Substitutions in a minibinder against a DUF1289 protein

The target is a DUF1289 domain-containing protein from Pseudomonadota.

Target sequence: MDIPVALARRAAQVAAEGGFAADFDGVVTSPCISVCRMTADRSHCQGCFRTLEELRAWGKADAATRQAIWVKLLERAGVAHPAQVVSS

Starting binder sequence: SRREREFERFARNFADAIREVDPDAERAARLALAFLRRMRGRVSVGGAGQALMRAYRRGELGEDLRRLIERRARRLGMPVGDAIHSLQARARLR

Structure prediction before any mutation:
């Protein structure tokens, strides 16, 4: 599995569902790609790039908070954000 | 050893995380603890989520634990892997 490619595909899927729209009020799809292994330094997941705190927070998070987590995890992964790339 | 003590603490914390998210989950918590204790010495704390996911795919977690994970995934609108991953995060942050 090429993790950045799989993550980029998942981000594109979320964008296609409208999940990154500012007024989106549905369920923002999780970045999980079923890797479920943390980095050696325990800073983030090797697959979805969320931190432990972001993983714990995700279940109760509203759409805006989930969107903010997506921005941070894509930055960590070096993957372009599909909604922000369009606006540039 | 220190690694094994750290894993044992994680295993107990994982069972407690299950009890926190579901008040009727005592059997699931006990199954999770037993599973993780079998992995002690074979899997690191960082790899425990992956070991749980593999066992889930193989039908090896026990019914009450499998059902708890699936209920959590549905309730929170997340895939099963994410439900497992969120529980391991709760366990590690305790």
């Amino acid at each position: 599995m090429d993790i950045p490619v799989a993550l980029a595909r998942r981000a594109a899927q979320v964008a296609a569902e409208g999940g990154f729209a500012a007024d989106f009020d549905g369920v923002v799809t999780s970045p999980c790609i079923s890797v479920c292994r943390m980095t050696a330094d325990r800073s983030h997941c090797q697959g979805c790039f969320r931190t432990l705190e972001e993983l714990r927070a995700w279940g109760k998070a509203d759409a805006a908070t989930r969107q903010a987590i997506w921005v941070k995890l894509l930055e960590r992964a070096g993957v372009a954000h599909p909604a922000q790339v369009v606006s540039s | 050893s220190r690694r094994e003590r750290e894993f044992e603490r994680f295993a107990r914390n994982f069972a407690d995380a299950i009890r926190e998210v579901d008040p009727d989950a005592e059997r699931a918590a006990r199954l999770a603890l037993a599973f993780l204790r079998r992995m002690r010495g074979r899997v690191s704390v960082g790899g425990a989520g992956q070991a749980l996911m593999r066992a889930y795919r193989r039908g090896e977690l026990g019914e009450d634990l499998r059902r708890l994970i699936e209920r959590r995934a549905r309730r929170l609108g997340m895939p099963v892997g994410d439900a497992i991953h969120s529980l391991q995060a709760r366990a590690r942050l305790r």

Every structure and every effect on binding here is a computed prediction about the interface, not a measurement.

Where does a variant with H to D at position 85 stand relative to the starting binder? Behind it in predicted binding, so the start remains the running best. On binder helix 5, H85 rests against the target's C36, C45 and L55. With aspartate, the binder cannot be placed reliably, probably because a short, charged side chain suits this largely nonpolar patch poorly.

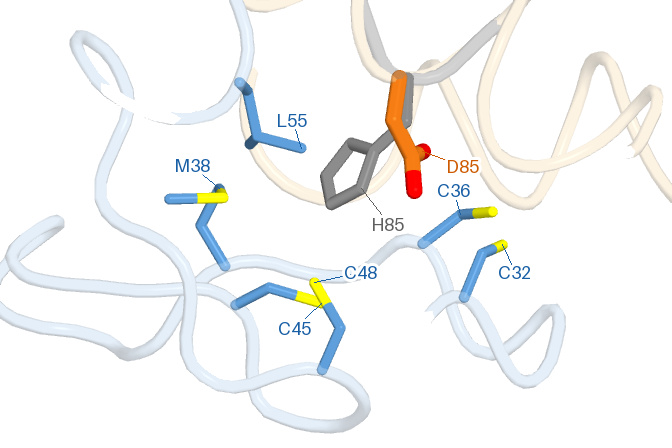
H to D at position 85 on the earlier pose, near target C36, C45 and L55, with the old side chain gray, the new one orange and target residues blue. Dashes in these pictures mark polar contacts in a single prediction; some don't hold up in repeat predictions, and the text doesn't count them.

Do G to Y at position 81 and D to I at position 82 make a better or a worse binder? A worse one, by prediction. On helix 5, G81 only grazes target C32 and C36, while D82 hydrogen-bonds to target S30, lies against C32 and forms a salt bridge with R50. The variant has no dependable docking arrangement. Isoleucine cannot supply those polar bonds and tyrosine may crowd the site, but their effects cannot be separated.

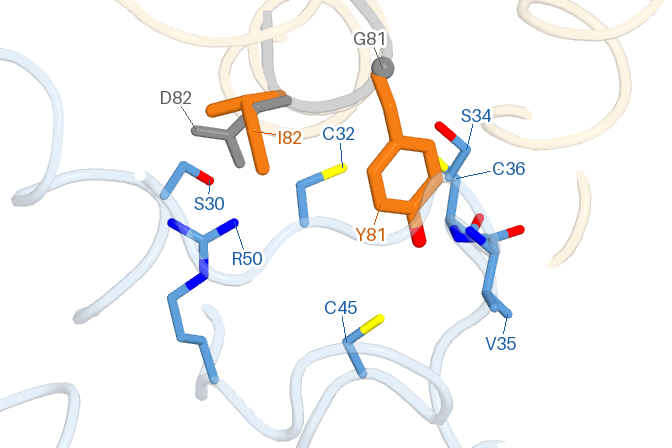
G to Y at position 81 and D to I at position 82 on the earlier pose, near target S30, C32, C36 and R50.

Would you expect G to N at position 46 to loosen the binder's hold? No, the modelled hold tightens, and this becomes the running best. G46, on helix 3, merely brushes target C36, R37 and M38. N46 packs against target M38, makes a backbone-to-backbone hydrogen bond with it, and bonds to the backbone of T39. Binder Q50 also settles against target R37. A compact amide seems well suited to this loop's available backbone groups.

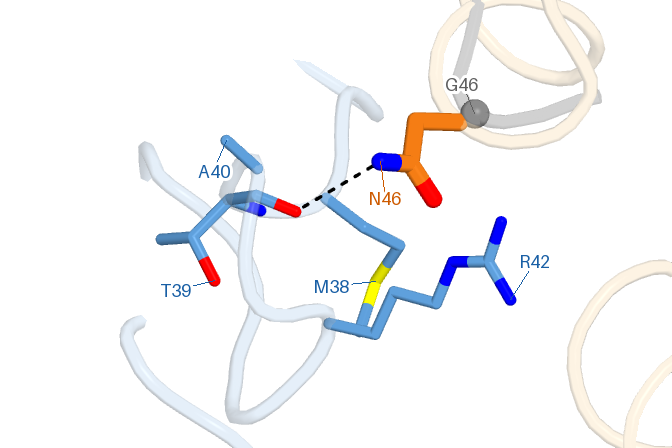
G to N at position 46, beside target M38, T39, A40 and R42.

In what direction, if any, does W in place of D, that is, D to W at position 82, move binding? Sharply downward in the prediction. No convincing complex emerges. Tryptophan cannot replace the salt bridge to target R50, and its large ring may fit badly beside S30 and C32.

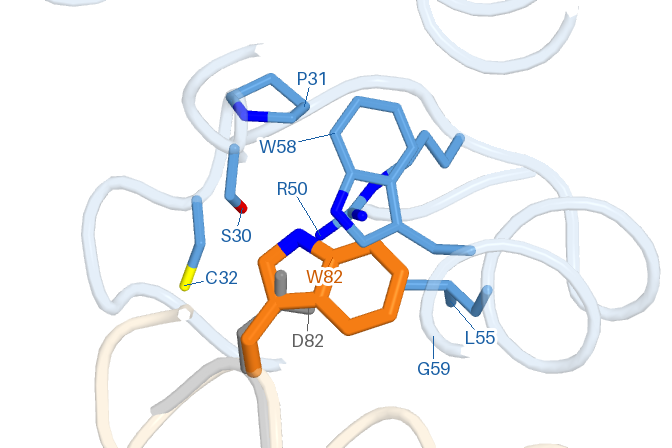
D to W at position 82 on the earlier pose, near target S30, C32 and R50.

Is complex formation favored or disfavored by L to K at position 76 with D to L at position 82? Strongly disfavored, as computed. L76, on helix 4, lies against target G59, but the variant's placement is too uncertain to assign new contacts. Leucine at 82 roughly keeps aspartate's shape without its charge, so losing the pairing with target R50 is a plausible cause, although the lysine may contribute.

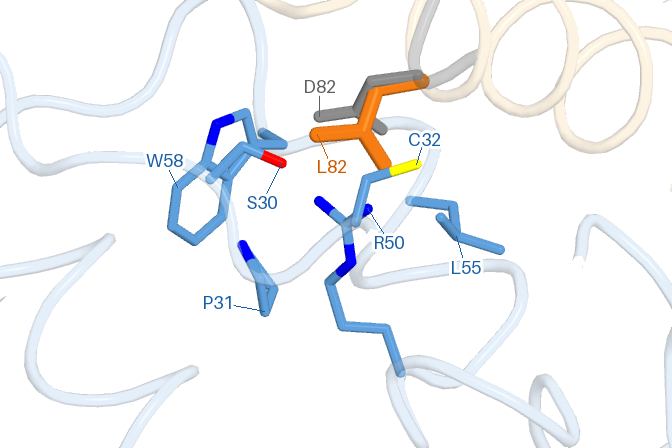
D to L at position 82 on the earlier pose, near target S30, C32 and R50.

How is binding affected by D to P at position 82, R to K at position 92 and L to V at position 93? Very negatively, according to the prediction, which yields no settled complex. Late in helix 5, R92 contacts target R42 and L52, and L93 contacts target L52, E53 and R56. Shorter replacements may reach less well, while proline removes the charge at 82 and may disturb the helix.

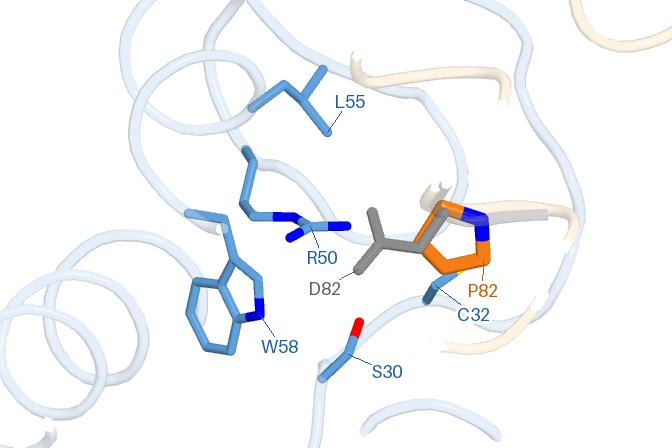
D to P at position 82 on the earlier pose, near target S30, C32 and R50.

Where does R to L at position 92 leave the binder relative to the running best? Far behind in predicted binding. Leucine looks attractive, since it removes a positive charge near target R42 and could pack against target L52. Yet the binder no longer docks reliably, a result the old contacts do not explain.

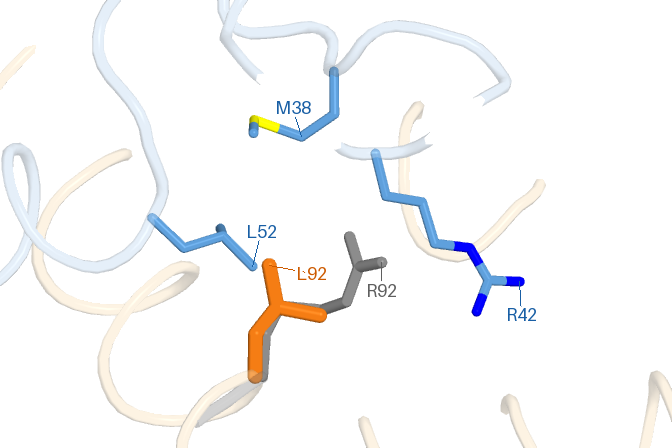
R to L at position 92 on the earlier pose, near target M38, R42 and L52.

Does F to Y at position 7 give a better or a worse binder? Neither; predicted binding stays comparable, and F7 is retained. Neither ring at this helix 1 position touches the target consistently, so the added hydroxyl presumably has little to offer. Elsewhere, binder H85 picks up contact with target M38 without evident benefit.

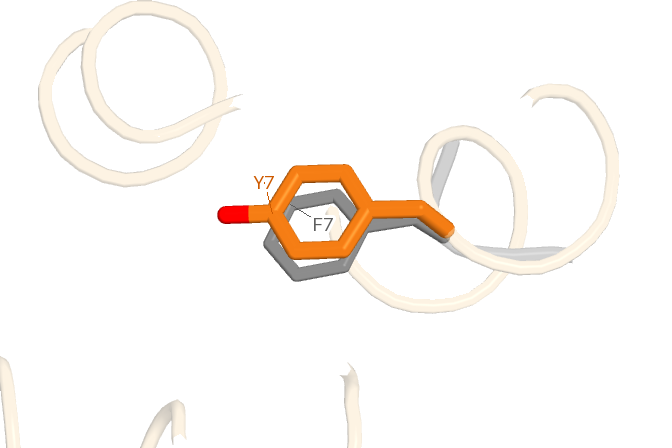
F to Y at position 7, with no target residue close enough to draw.

Would M to Y at position 78, D to Q at position 82 and R to Y at position 90 loosen the hold? Yes, the predicted hold loosens greatly, leaving the bound arrangement unresolved. Binder loop residue M78 skims target W58 and G59, while R90, on helix 5, leans on target R56 near the similarly charged K60. Glutamine at 82 can hydrogen-bond but cannot form a salt bridge, which again suggests that charge matters, though either tyrosine could share the blame.

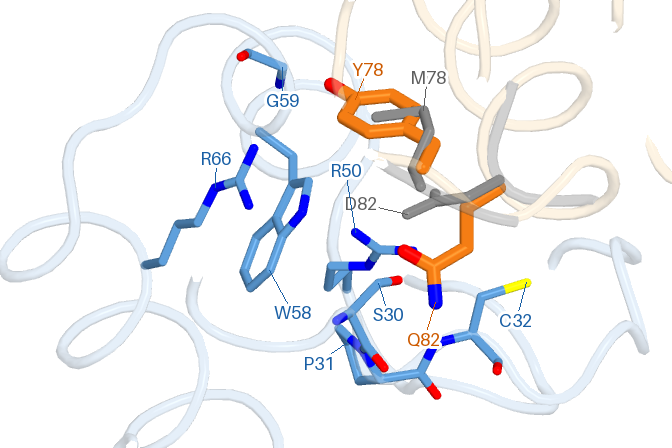
M to Y at position 78 and D to Q at position 82 on the earlier pose, near target S30, R50, W58 and G59.

Which way, if any, does N to Y at position 46 move binding? Downward, as modelled. Y46 keeps the backbone hydrogen bond with target M38 and rests against R42, but gives up the packing with M38 and the bond to T39. The salt bridge between binder E6 and target R42 also disappears. The ring appears to cost more than it adds.

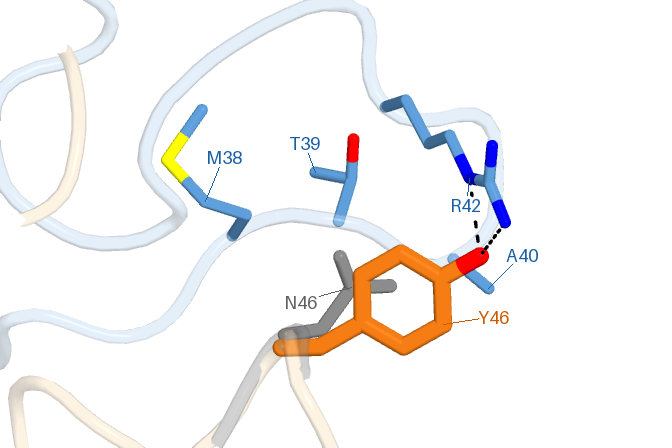
N to Y at position 46, beside target M38, T39 and R42.

Does D to P at position 82, on its own, favor or disfavor the complex? It is predicted to disfavor it heavily, with no trustworthy placement of the binder. Proline is thus damaging even with positions 92 and 93 untouched, probably because it cannot bond to target S30 and R50 as aspartate does.

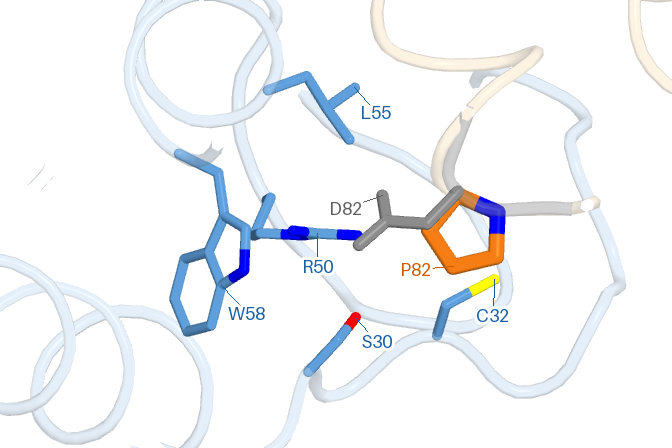
D to P at position 82 on the earlier pose, near target S30, C32 and R50.

How does binding respond to N to S at position 46 with L to Y at position 93? Very negatively, in the computation, and the new contacts are uncertain. Serine may be too short to reach the backbone of target T39, and tyrosine may be too bulky where L93 meets target L52, E53 and R56. Either or both could be responsible.

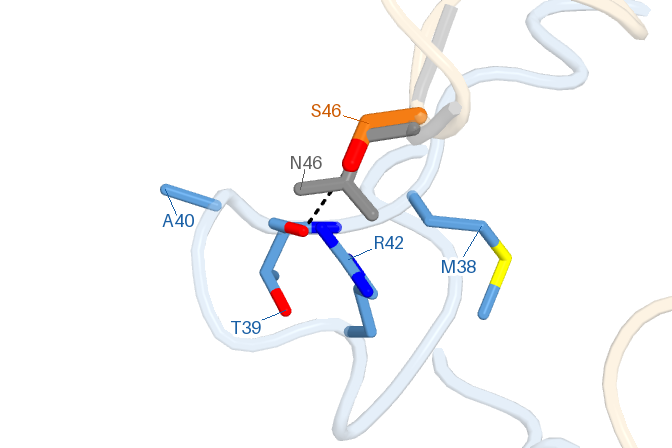
N to S at position 46, beside target M38, T39 and A40.

Where does the variant with N to G at position 46 and G to D at position 47 stand against the running best? Behind it in expected binding. On helix 3, D47 turns glycine's faint contact with target R37 into a salt bridge. However, G46 loses the hydrogen bonds to target M38 and T39 and the close packing with M38. The new charge pair apparently does not compensate.

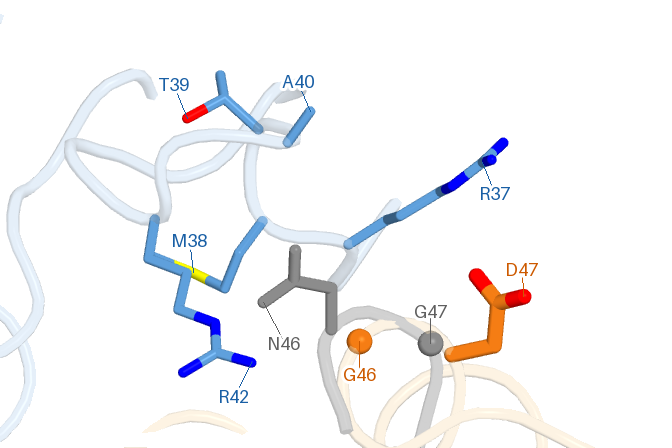
N to G at position 46 and G to D at position 47, beside target R37, M38 and T39.

Is the binder better or worse with L to N at position 76? Better, by prediction, and this becomes the running best. Like leucine, N76 sits against target G59, and it also recovers a backbone hydrogen bond to target R66 seen in the starting complex. A polar side chain may suit this end of helix 4, but since leucine can support the same bond, the contacts explain the gain only partly.

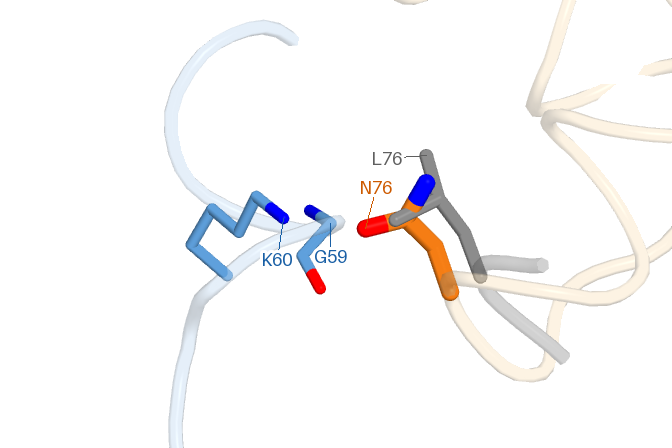
L to N at position 76, beside target G59 and K60.

Would you expect H to L at position 85 with R to L at position 92 to weaken the grip? No, the computed grip strengthens, and both substitutions carry forward. L85 keeps histidine's contacts with target C36 and L55 while dropping M38 and C45. L92 still meets target R42 and L52, without arginine's repelling charge. Binder V45 now packs against target R42, and binder N46 gains hydrogen bonds to target R42 and the backbone of A40. Since L92 alone fares badly, its value seems to depend on its surroundings, plausibly a nonpolar neighbor two helical turns away at 85.

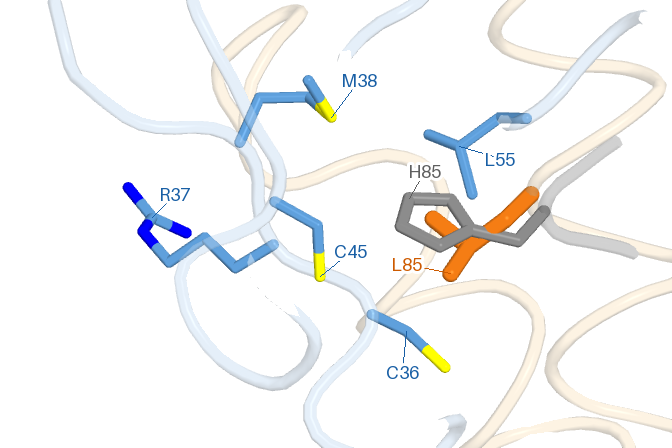
H to L at position 85, beside target C36, M38, C45 and L55.

In what direction do G to S at position 49, G to Q at position 77 and Q to M at position 88 move binding? Upward in the prediction, and all three join the running best. Each turns a glancing contact into a fuller one. S49, on helix 3, meets target C36. Q77, in a binder loop, lies against target V27 and makes a backbone hydrogen bond to R66. M88, on helix 5, lays its flexible, nonpolar chain against target M38 and L52. Binder P79 loses contact with target C32, but filling these gaps seems to outweigh that, with no single substitution isolated as the cause.

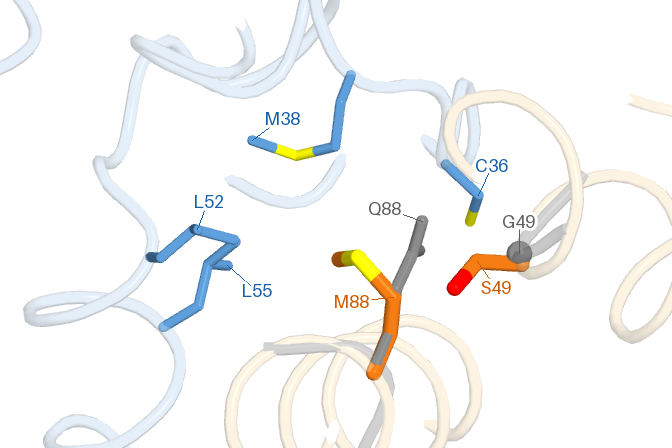
G to S at position 49 and Q to M at position 88, beside target C36, M38 and L52.

Is complex formation favored or disfavored by L to H at position 85? Strongly disfavored, as modelled, so leucine stays. L85 nestles against target C36 and L55, whereas the histidine variant finds no well-defined way to dock. Histidine is tolerated in designs with R92, but both variants pairing it with L92 fall far behind, which suggests that the two positions are coupled.

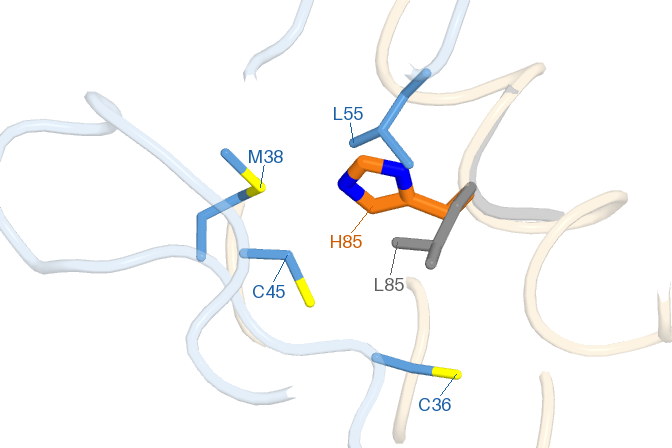
L to H at position 85 on the earlier pose, near target C36, M38, C45 and L55.

The best design overall carries N46, S49, N76, Q77, L85, M88 and L92. Its predicted binding is far better than the start's, and its interface is modelled with confidence.

Final binder sequence: SRREREFERFARNFADAIREVDPDAERAARLALAFLRRMRGRVSVNGASQALMRAYRRGELGEDLRRLIERRARRNQMPVGDAILSLMARALLR

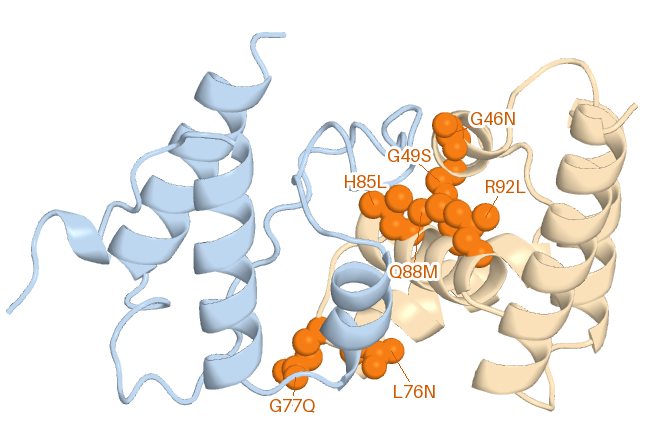
The whole final complex, with the target pale blue, the binder pale orange and side chains that differ from the start as orange spheres.

Against this target, the predictions favor a nonpolar face on binder helix 5, where L85, M88, A89, L92 and L93 together cover target C36, M38, L52 and L55. Beside that face they favor aspartate at binder position 82, bonded to target S30 and R50; every variant replacing it falls behind.

On helix 3, they favor a compact amide at 46 to engage the target loop from M38 to R42, with binder S49 against target C36 and binder Q50 hydrogen-bonding to target V35, C36 and R37. Around this core, the polar binder residues N76 and Q77 reach target G59, V27 and R66, and the acidic binder E6 pairs with target R42.

The predictions argue against an uncharged residue at 82, aspartate at 85, glycine or tyrosine at 46, and leucine at 92 while histidine remains at 85.